Target, fatty acyl-CoA reductase wat from Trichonephila (possibly one domain of it): MSDEQKESIKVARGRVKASLTRLENGVDNLNLKNEILIRLQILQELIADFERLDAELRAEESEIVDFEKRYFDLKLKFKDKIDKVIDASCSINVGGQNISIALSKE
Starting binder, a minibinder of 74 residues: SPMTEEEKERLKELLLDRAKWRAKRMIRKSGRPVTDEELEKIMEELIKEDGLTSEEELELAREVLERVKEIFPN

Fatty acyl-CoA reductases convert activated fatty acids into fatty alcohols. Every structure and every binding effect described here is a computed prediction; none has been measured.

The site on the target is helical and mixes two kinds of surface. I47, I64, V65, F72 and L76 offer nonpolar contact, while charges surround them: acidic E51, E68, D73 and D80, and basic K69, K75, K79.

The starting binder meets this surface mostly with its first helix. W21 lies against the target's I47, E68 and F72, and L14 against F72. Around them, binder arginines pair with target acids: R10 with D80, R22 and R25 with E68, R28 with E51. Binder acids pair with target lysines: E13 with K79, D17 with K75 and K79, and D50, on the second helix, with K69. R18 is the oddity, resting on F72 but close to K69, which carries the same charge. The starting binder is the first current lead, and each variant below is compared with the lead of its moment.

Variant 1: E13Q with L60I

E13, on the binder's first helix, forms a salt bridge with the target's K79. L60, on the third helix, has no steady contact with the target. The first substitution removes a negative charge; the second only reshapes a nonpolar side chain.

Predicted affinity is essentially unchanged, and the current lead stays. Q13 makes no steady contact, I60 makes none either, and R25 loses its packing on I64. The salt bridge from E13 probably contributes little, perhaps because D17 also pairs with K79, though L60I could be masking a small cost.

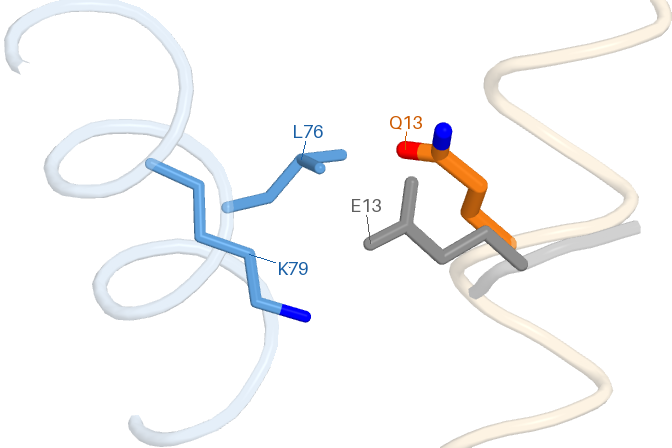
Close-up of E13Q, with the old side chain in gray, the new one in orange and the target's L76 and K79 in blue. In every panel, a dashed line is a polar contact in that particular model; a bond that most other predictions lack is treated as absent in the text.

Variant 2: R10I with R18F

Both residues sit on the first helix. R10 packs on the target's L76 and forms a salt bridge with D80. R18 packs on F72, with K69 nearby. Both substitutions replace a positive charge with a nonpolar side chain.

The pair is predicted to diminish binding severely, so the lead is kept. The model cannot place this variant with confidence, so its new contacts cannot be read. A likely factor is that I10 cannot pair with D80, but the two changes are not separated.

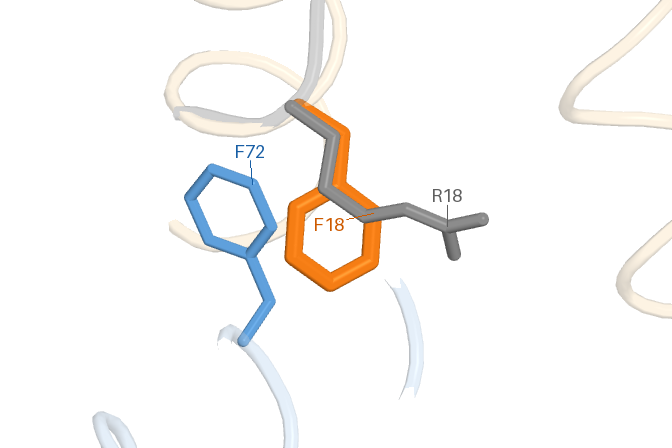
Close-up of R18F beside the target's F72, with the variant laid onto the earlier design's pose.

Variant 3: R10V with D50W

R10 is the residue that packs on L76 and pairs with D80. D50, on the second helix, forms a salt bridge with the target's K69. Here valine replaces the first and tryptophan the second, so two charges of opposite sign disappear.

Predicted affinity decreases sharply, and the lead does not change. Again the predicted pose is too uncertain to interpret. Losing charge partners for both D80 and K69 is a plausible cause, with no way to divide the blame.

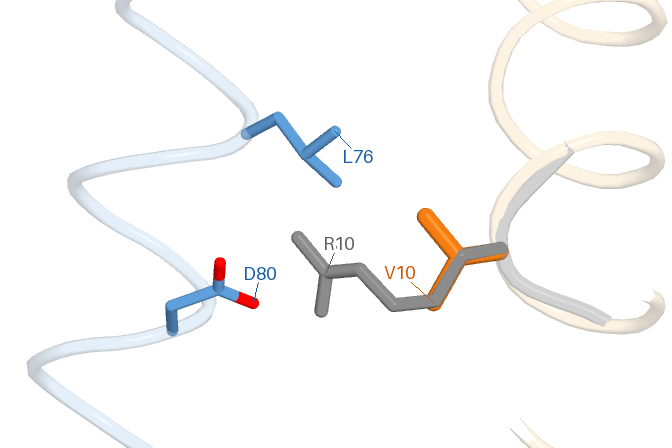
Close-up of R10V near the target's L76 and D80, with the variant laid onto the earlier design's pose.

Variant 4: W21V with R25W

W21 packs on the target's I47, E68 and F72. One helical turn on, R25 packs on E51 and I64 and forms a salt bridge with E68. The substitutions shrink the aromatic residue at 21 and put a new one at 25 in place of the charge.

This variant is predicted to diminish binding, and the lead remains. No reliable pose emerges. Valine is much smaller than tryptophan, and W25 cannot pair with the acids, so either change could contribute.

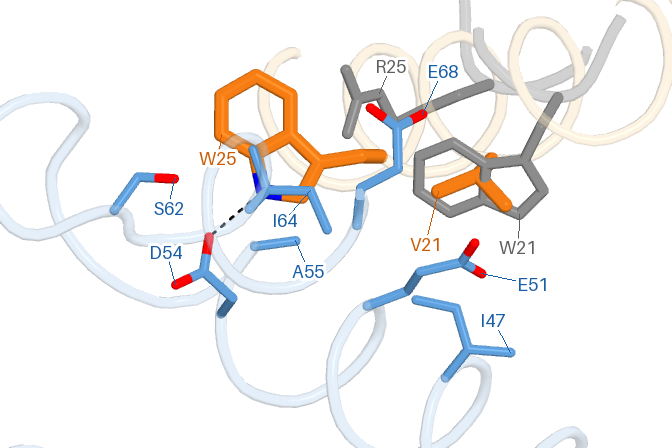
Close-up of W21V and R25W among target residues that include I47, E51, I64 and E68.

Variant 5: D17E with R22H

D17 packs on F72 and forms salt bridges with the target's K75 and K79. R22 packs on E68 and pairs with its charge. Glutamate keeps the acid of D17 on a longer side chain; histidine is shorter than arginine and mostly uncharged at neutral pH.

Binding is predicted to weaken greatly, leaving the lead in place. The variant's contacts cannot be trusted, since its pose is uncertain. Histidine's weaker charge is a poorer match for E68, which may explain part of the loss, but D17E is not cleared.

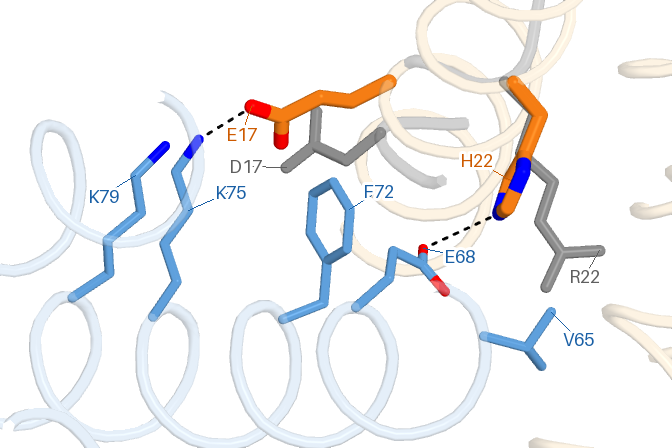
Close-up of D17E and R22H with the target's E68, F72, K75 and K79 among the residues drawn.

Variant 6: E70R

E70 lies on the binder's third helix and has no steady contact with the target. The substitution reverses its charge.

Predicted affinity holds level, and the lead is not replaced. R70 touches nothing steadily either. Elsewhere, R25 gains a salt bridge with the target's E51, without any visible benefit. A position away from the interface probably has little direct influence on it.

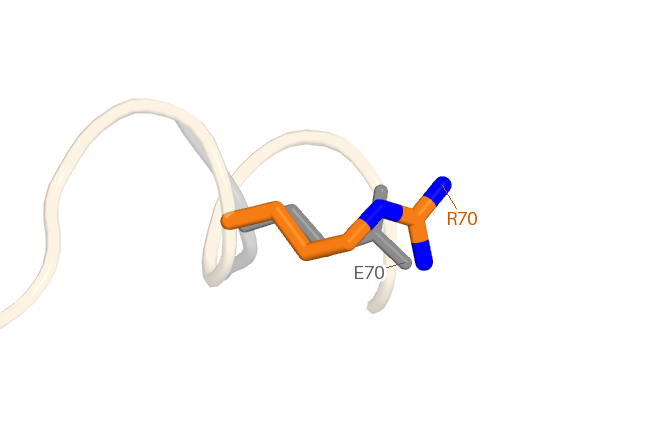
Close-up of E70R, where no target residue is close enough to be drawn.

Variant 7: R10F with D17E

R10 again starts from its packing on L76 and its salt bridge with D80, and D17 from its packing on F72 and its salt bridges with K75 and K79. Phenylalanine brings an aromatic ring to position 10, while glutamate lengthens the acid at 17.

A large drop in predicted affinity follows, and the lead stands. The pose is not confident. F10 could still suit L76, but it has no charge for D80; that may matter, though D17E could account for some or all of the drop.

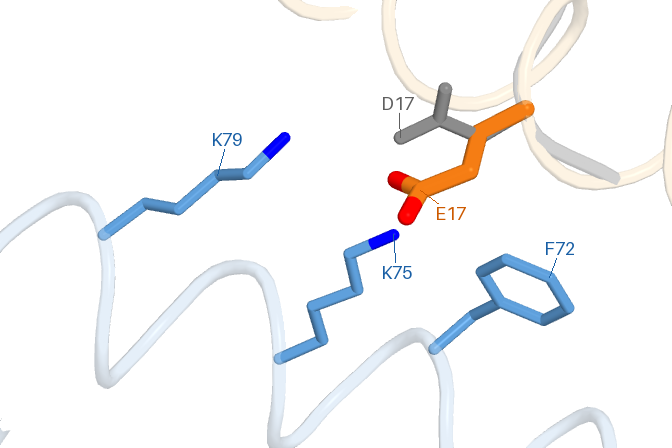
Close-up of D17E near the target's F72, K75 and K79, with the variant laid onto the earlier design's pose.

Variant 8: L14I with R22K

L14 packs on the target's F72, and R22 both packs on and pairs with E68. These are conservative exchanges: isoleucine is a nonpolar side chain of the same size but a different shape, and lysine keeps the positive charge of arginine.

Even so, the variant is predicted to diminish binding heavily, and the lead is retained. With no dependable pose, the contacts do not show why. Arginine's broader charged group may suit E68 better than lysine's, but L14I is an equally open suspect.

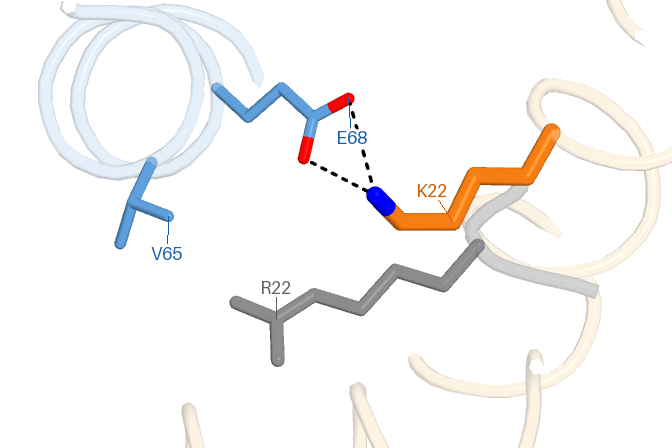
Close-up of R22K beside the target's V65 and E68.

Variant 9: E49Q

E49, on the second helix, only grazes the target's V65. Glutamine is nearly the same size but carries no charge.

Predicted affinity increases, and this variant becomes the current lead, so Q49 is carried forward. The new side chain still makes only a light contact with V65, and R25 loses its salt bridge with E68. The contacts therefore do not explain the gain; perhaps a neutral side chain is simply easier to place beside nonpolar V65.

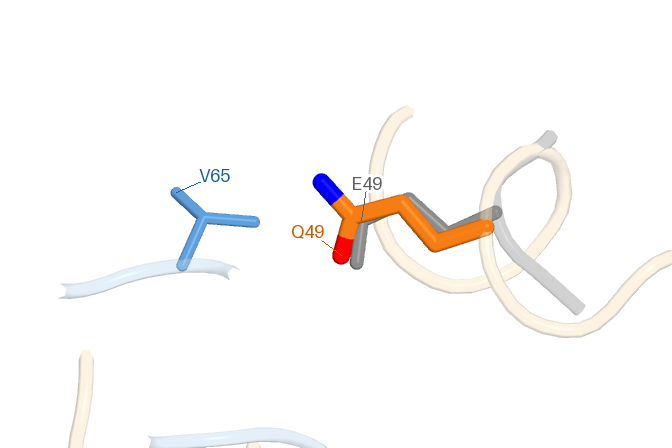
Close-up of E49Q next to the target's V65.

Variant 10: L14F with W21S

In the new lead, L14 makes only slight contact with F72, while W21 packs on I47, I64, E68 and F72. Phenylalanine enlarges the first; serine replaces the second with a small polar group.

Predicted affinity decreases, and the lead holds. The binder settles in a different pose. F14 now packs on the target's Q44 and I47, while S21 packs on E51 and its side chain hydrogen-bonds to the backbone of R52. Serine cannot replace tryptophan's broad nonpolar contact, a likely reason for the shift.

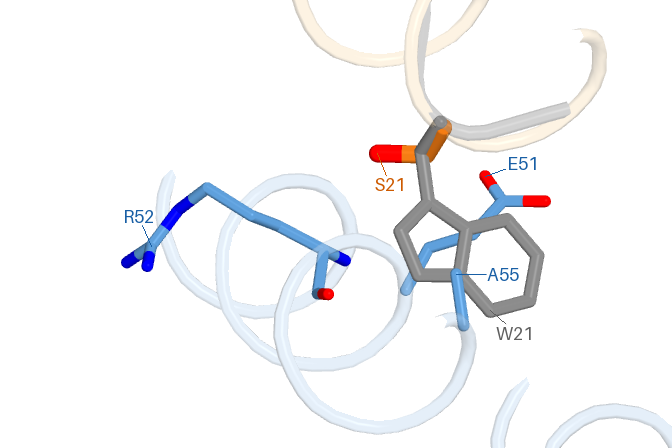
Close-up of W21S near the target's E51, R52 and A55, with the old binder laid onto the new pose.

Variant 11: L14F with R67E

L14 is once more the leucine that makes slight contact with F72. R67, on the third helix, has no steady target contact. The variant pairs the larger aromatic side chain at 14 with a charge reversal at 67.

The combination is predicted to boost binding, and both substitutions enter the lead. F14 now packs on F72 and L76, while E67 still touches nothing. The larger aromatic surface at 14 is the likelier source of the gain, though R67E is not tested alone.

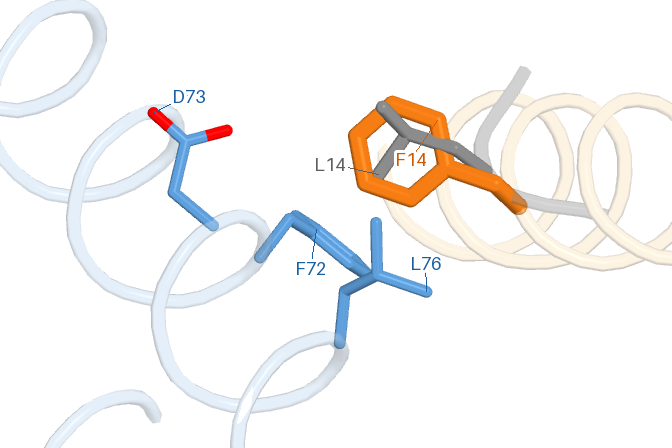
Close-up of L14F with the target's F72, D73 and L76.

Variant 12: F14S with R25N

F14 packs on F72 and L76, and R25 packs on E51 and I64. Serine takes away the aromatic ring, and asparagine leaves a shorter, uncharged side chain in place of arginine.

Predicted affinity falls steeply; the lead is unchanged. The pose cannot be relied on. Small, polar serine offers little to F72 and L76, and asparagine has no charge for the nearby acids, so both changes are plausible contributors.

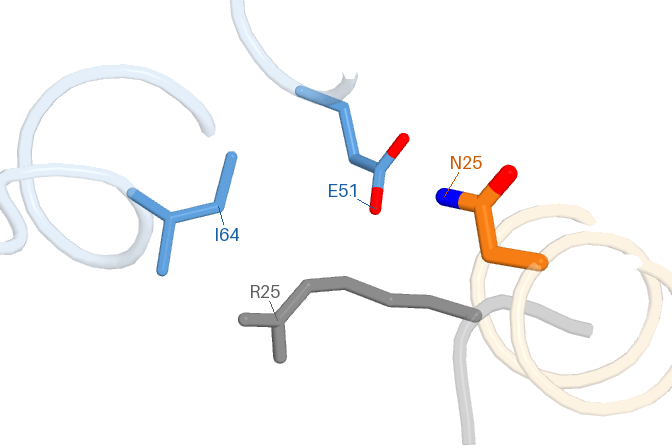
Close-up of R25N near the target's E51 and I64.

Variant 13: W21S

W21 packs on I47, I64, E68 and F72. This time serine replaces it with nothing else altered.

The substitution is predicted to diminish binding greatly, so W21 stays in the lead. The binder again adopts a different pose, in which S21 packs on E51 alone. Here the loss belongs to position 21 itself: serine is probably too small and polar to hold the nonpolar surface that tryptophan covers.

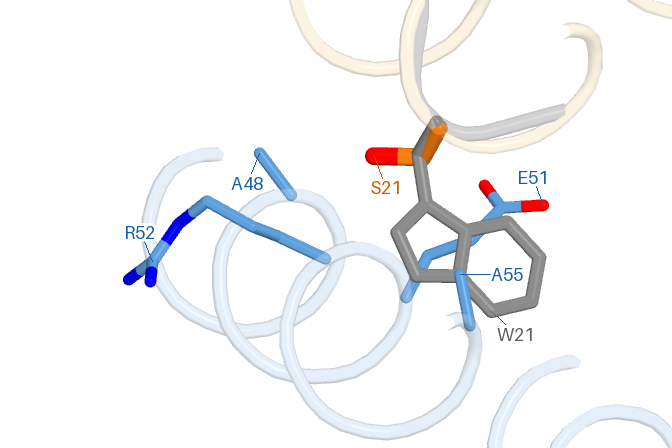
Close-up of W21S around the target's A48, E51, R52 and A55, with the old binder laid onto the new pose.

Variant 14: R25N with L46I

R25 packs on E51 and I64. L46, on the second helix, makes only a faint contact with the target's E68. Asparagine removes the charge at 25, and isoleucine changes the nonpolar shape at 46.

A severe loss of predicted affinity results, and the lead persists. The pose is uncertain once more. Losing arginine's length and charge near E51 is a reasonable explanation, but L46I may also play a part.

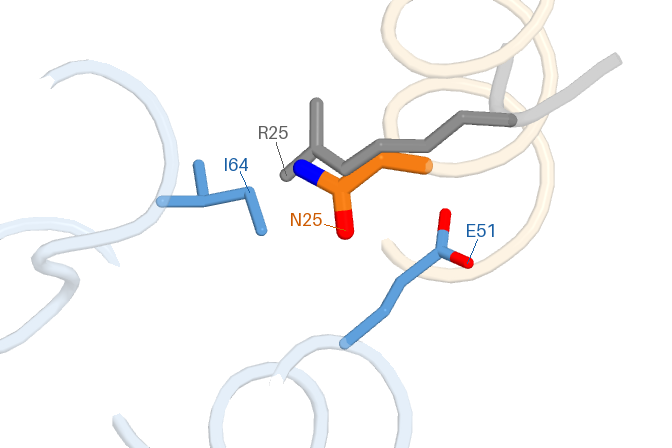
Close-up of R25N with the target's E51 and I64.

Variant 15: W21Y with D36N

W21 still packs on I47, I64, E68 and F72. D36, on the second helix, has no steady target contact. Tyrosine keeps an aromatic ring at 21 and adds a hydroxyl group; asparagine removes the charge at 36.

Predicted affinity increases, and both substitutions join the lead. Y21 packs on I47, E68 and F72 and gains a hydrogen bond to E51, though it gives up I64. R25 regains its salt bridge with E68, while R18 loses one there and packs on K69. Tyrosine's mix of aromatic and polar character may suit this spot, but D36N, which touches nothing, is not excluded.

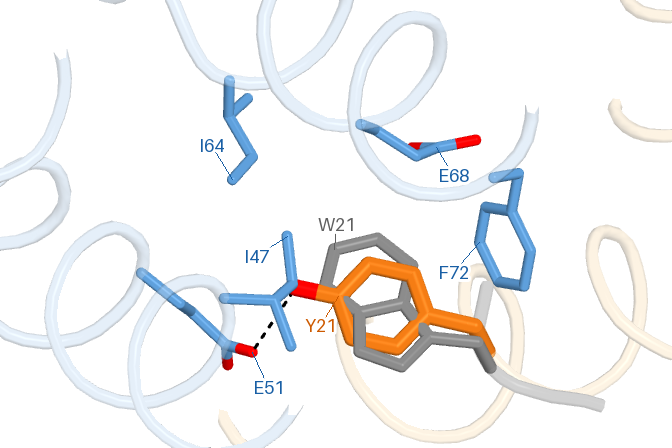
Close-up of W21Y with the target's I47, E51, I64, E68 and F72.

Variant 16: R18L with R22H

R18 packs on K69 and F72, and R22 packs on E68 and forms a salt bridge with it. Leucine makes position 18 nonpolar, and histidine shortens position 22 and weakens its charge.

Predicted affinity decreases drastically, and the lead is not displaced. No trustworthy pose is available. The weaker partner for E68 is a plausible cause, but R18L could matter just as much.

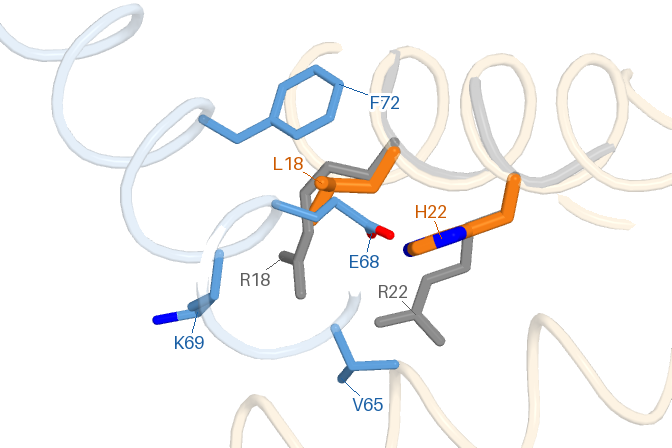
Close-up of R18L and R22H near the target's V65, E68, K69 and F72, with the variant laid onto the earlier design's pose.

The final design

The best design overall is variant 15, which carries L14F, W21Y, D36N, E49Q and R67E. Its predicted affinity is far higher than that of the starting binder, and its modelled interface is confident. Q49 now packs on K69, and D17 keeps its salt bridge with K75.

Final binder: SPMTEEEKERLKEFLLDRAKYRAKRMIRKSGRPVTNEELEKIMEELIKQDGLTSEEELELAREVLEEVKEIFPN

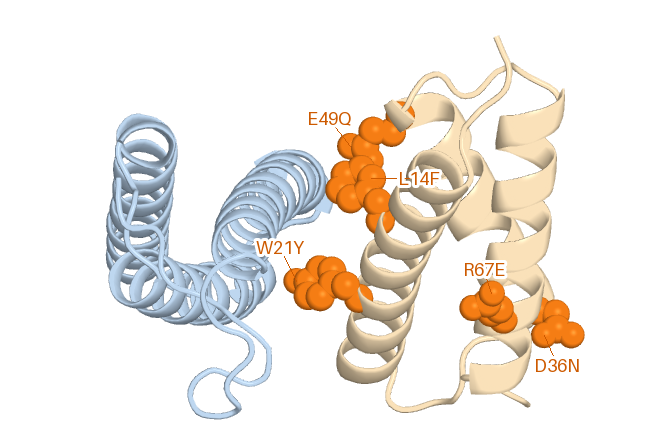
The whole final complex, with the target in pale blue, the binder in pale orange and the side chains that differ from the start shown as orange spheres.

What this target wants from a binder

The predictions favor a first helix with an aromatic core and a charged rim. At position 21, a large aromatic side chain is the clearest need: serine alone costs heavily, whereas tyrosine does well in company with D36N. At 14, phenylalanine looks better than leucine for reaching F72 and L76, provided 21 stays aromatic; isoleucine and serine appear only in losing pairs.

Around that core, the predictions favor keeping arginine at 10, 22 and 25, facing D80, E68 and E51, and aspartate at 17, facing K75. Every replacement tried at these positions loses, even lysine at 22 and glutamate at 17, but always alongside another change, so the cost of each remains unproven. Arginine at 18 deserves the same caution.

On the second helix, neutral glutamine at 49 is favored over glutamate, a result seen in isolation. Position 13 seems tolerant, and charge reversal at 70 makes no evident difference. What to avoid, on this evidence, is a small side chain at 21, and trading the arginines that face the target's acids for neutral or nonpolar groups.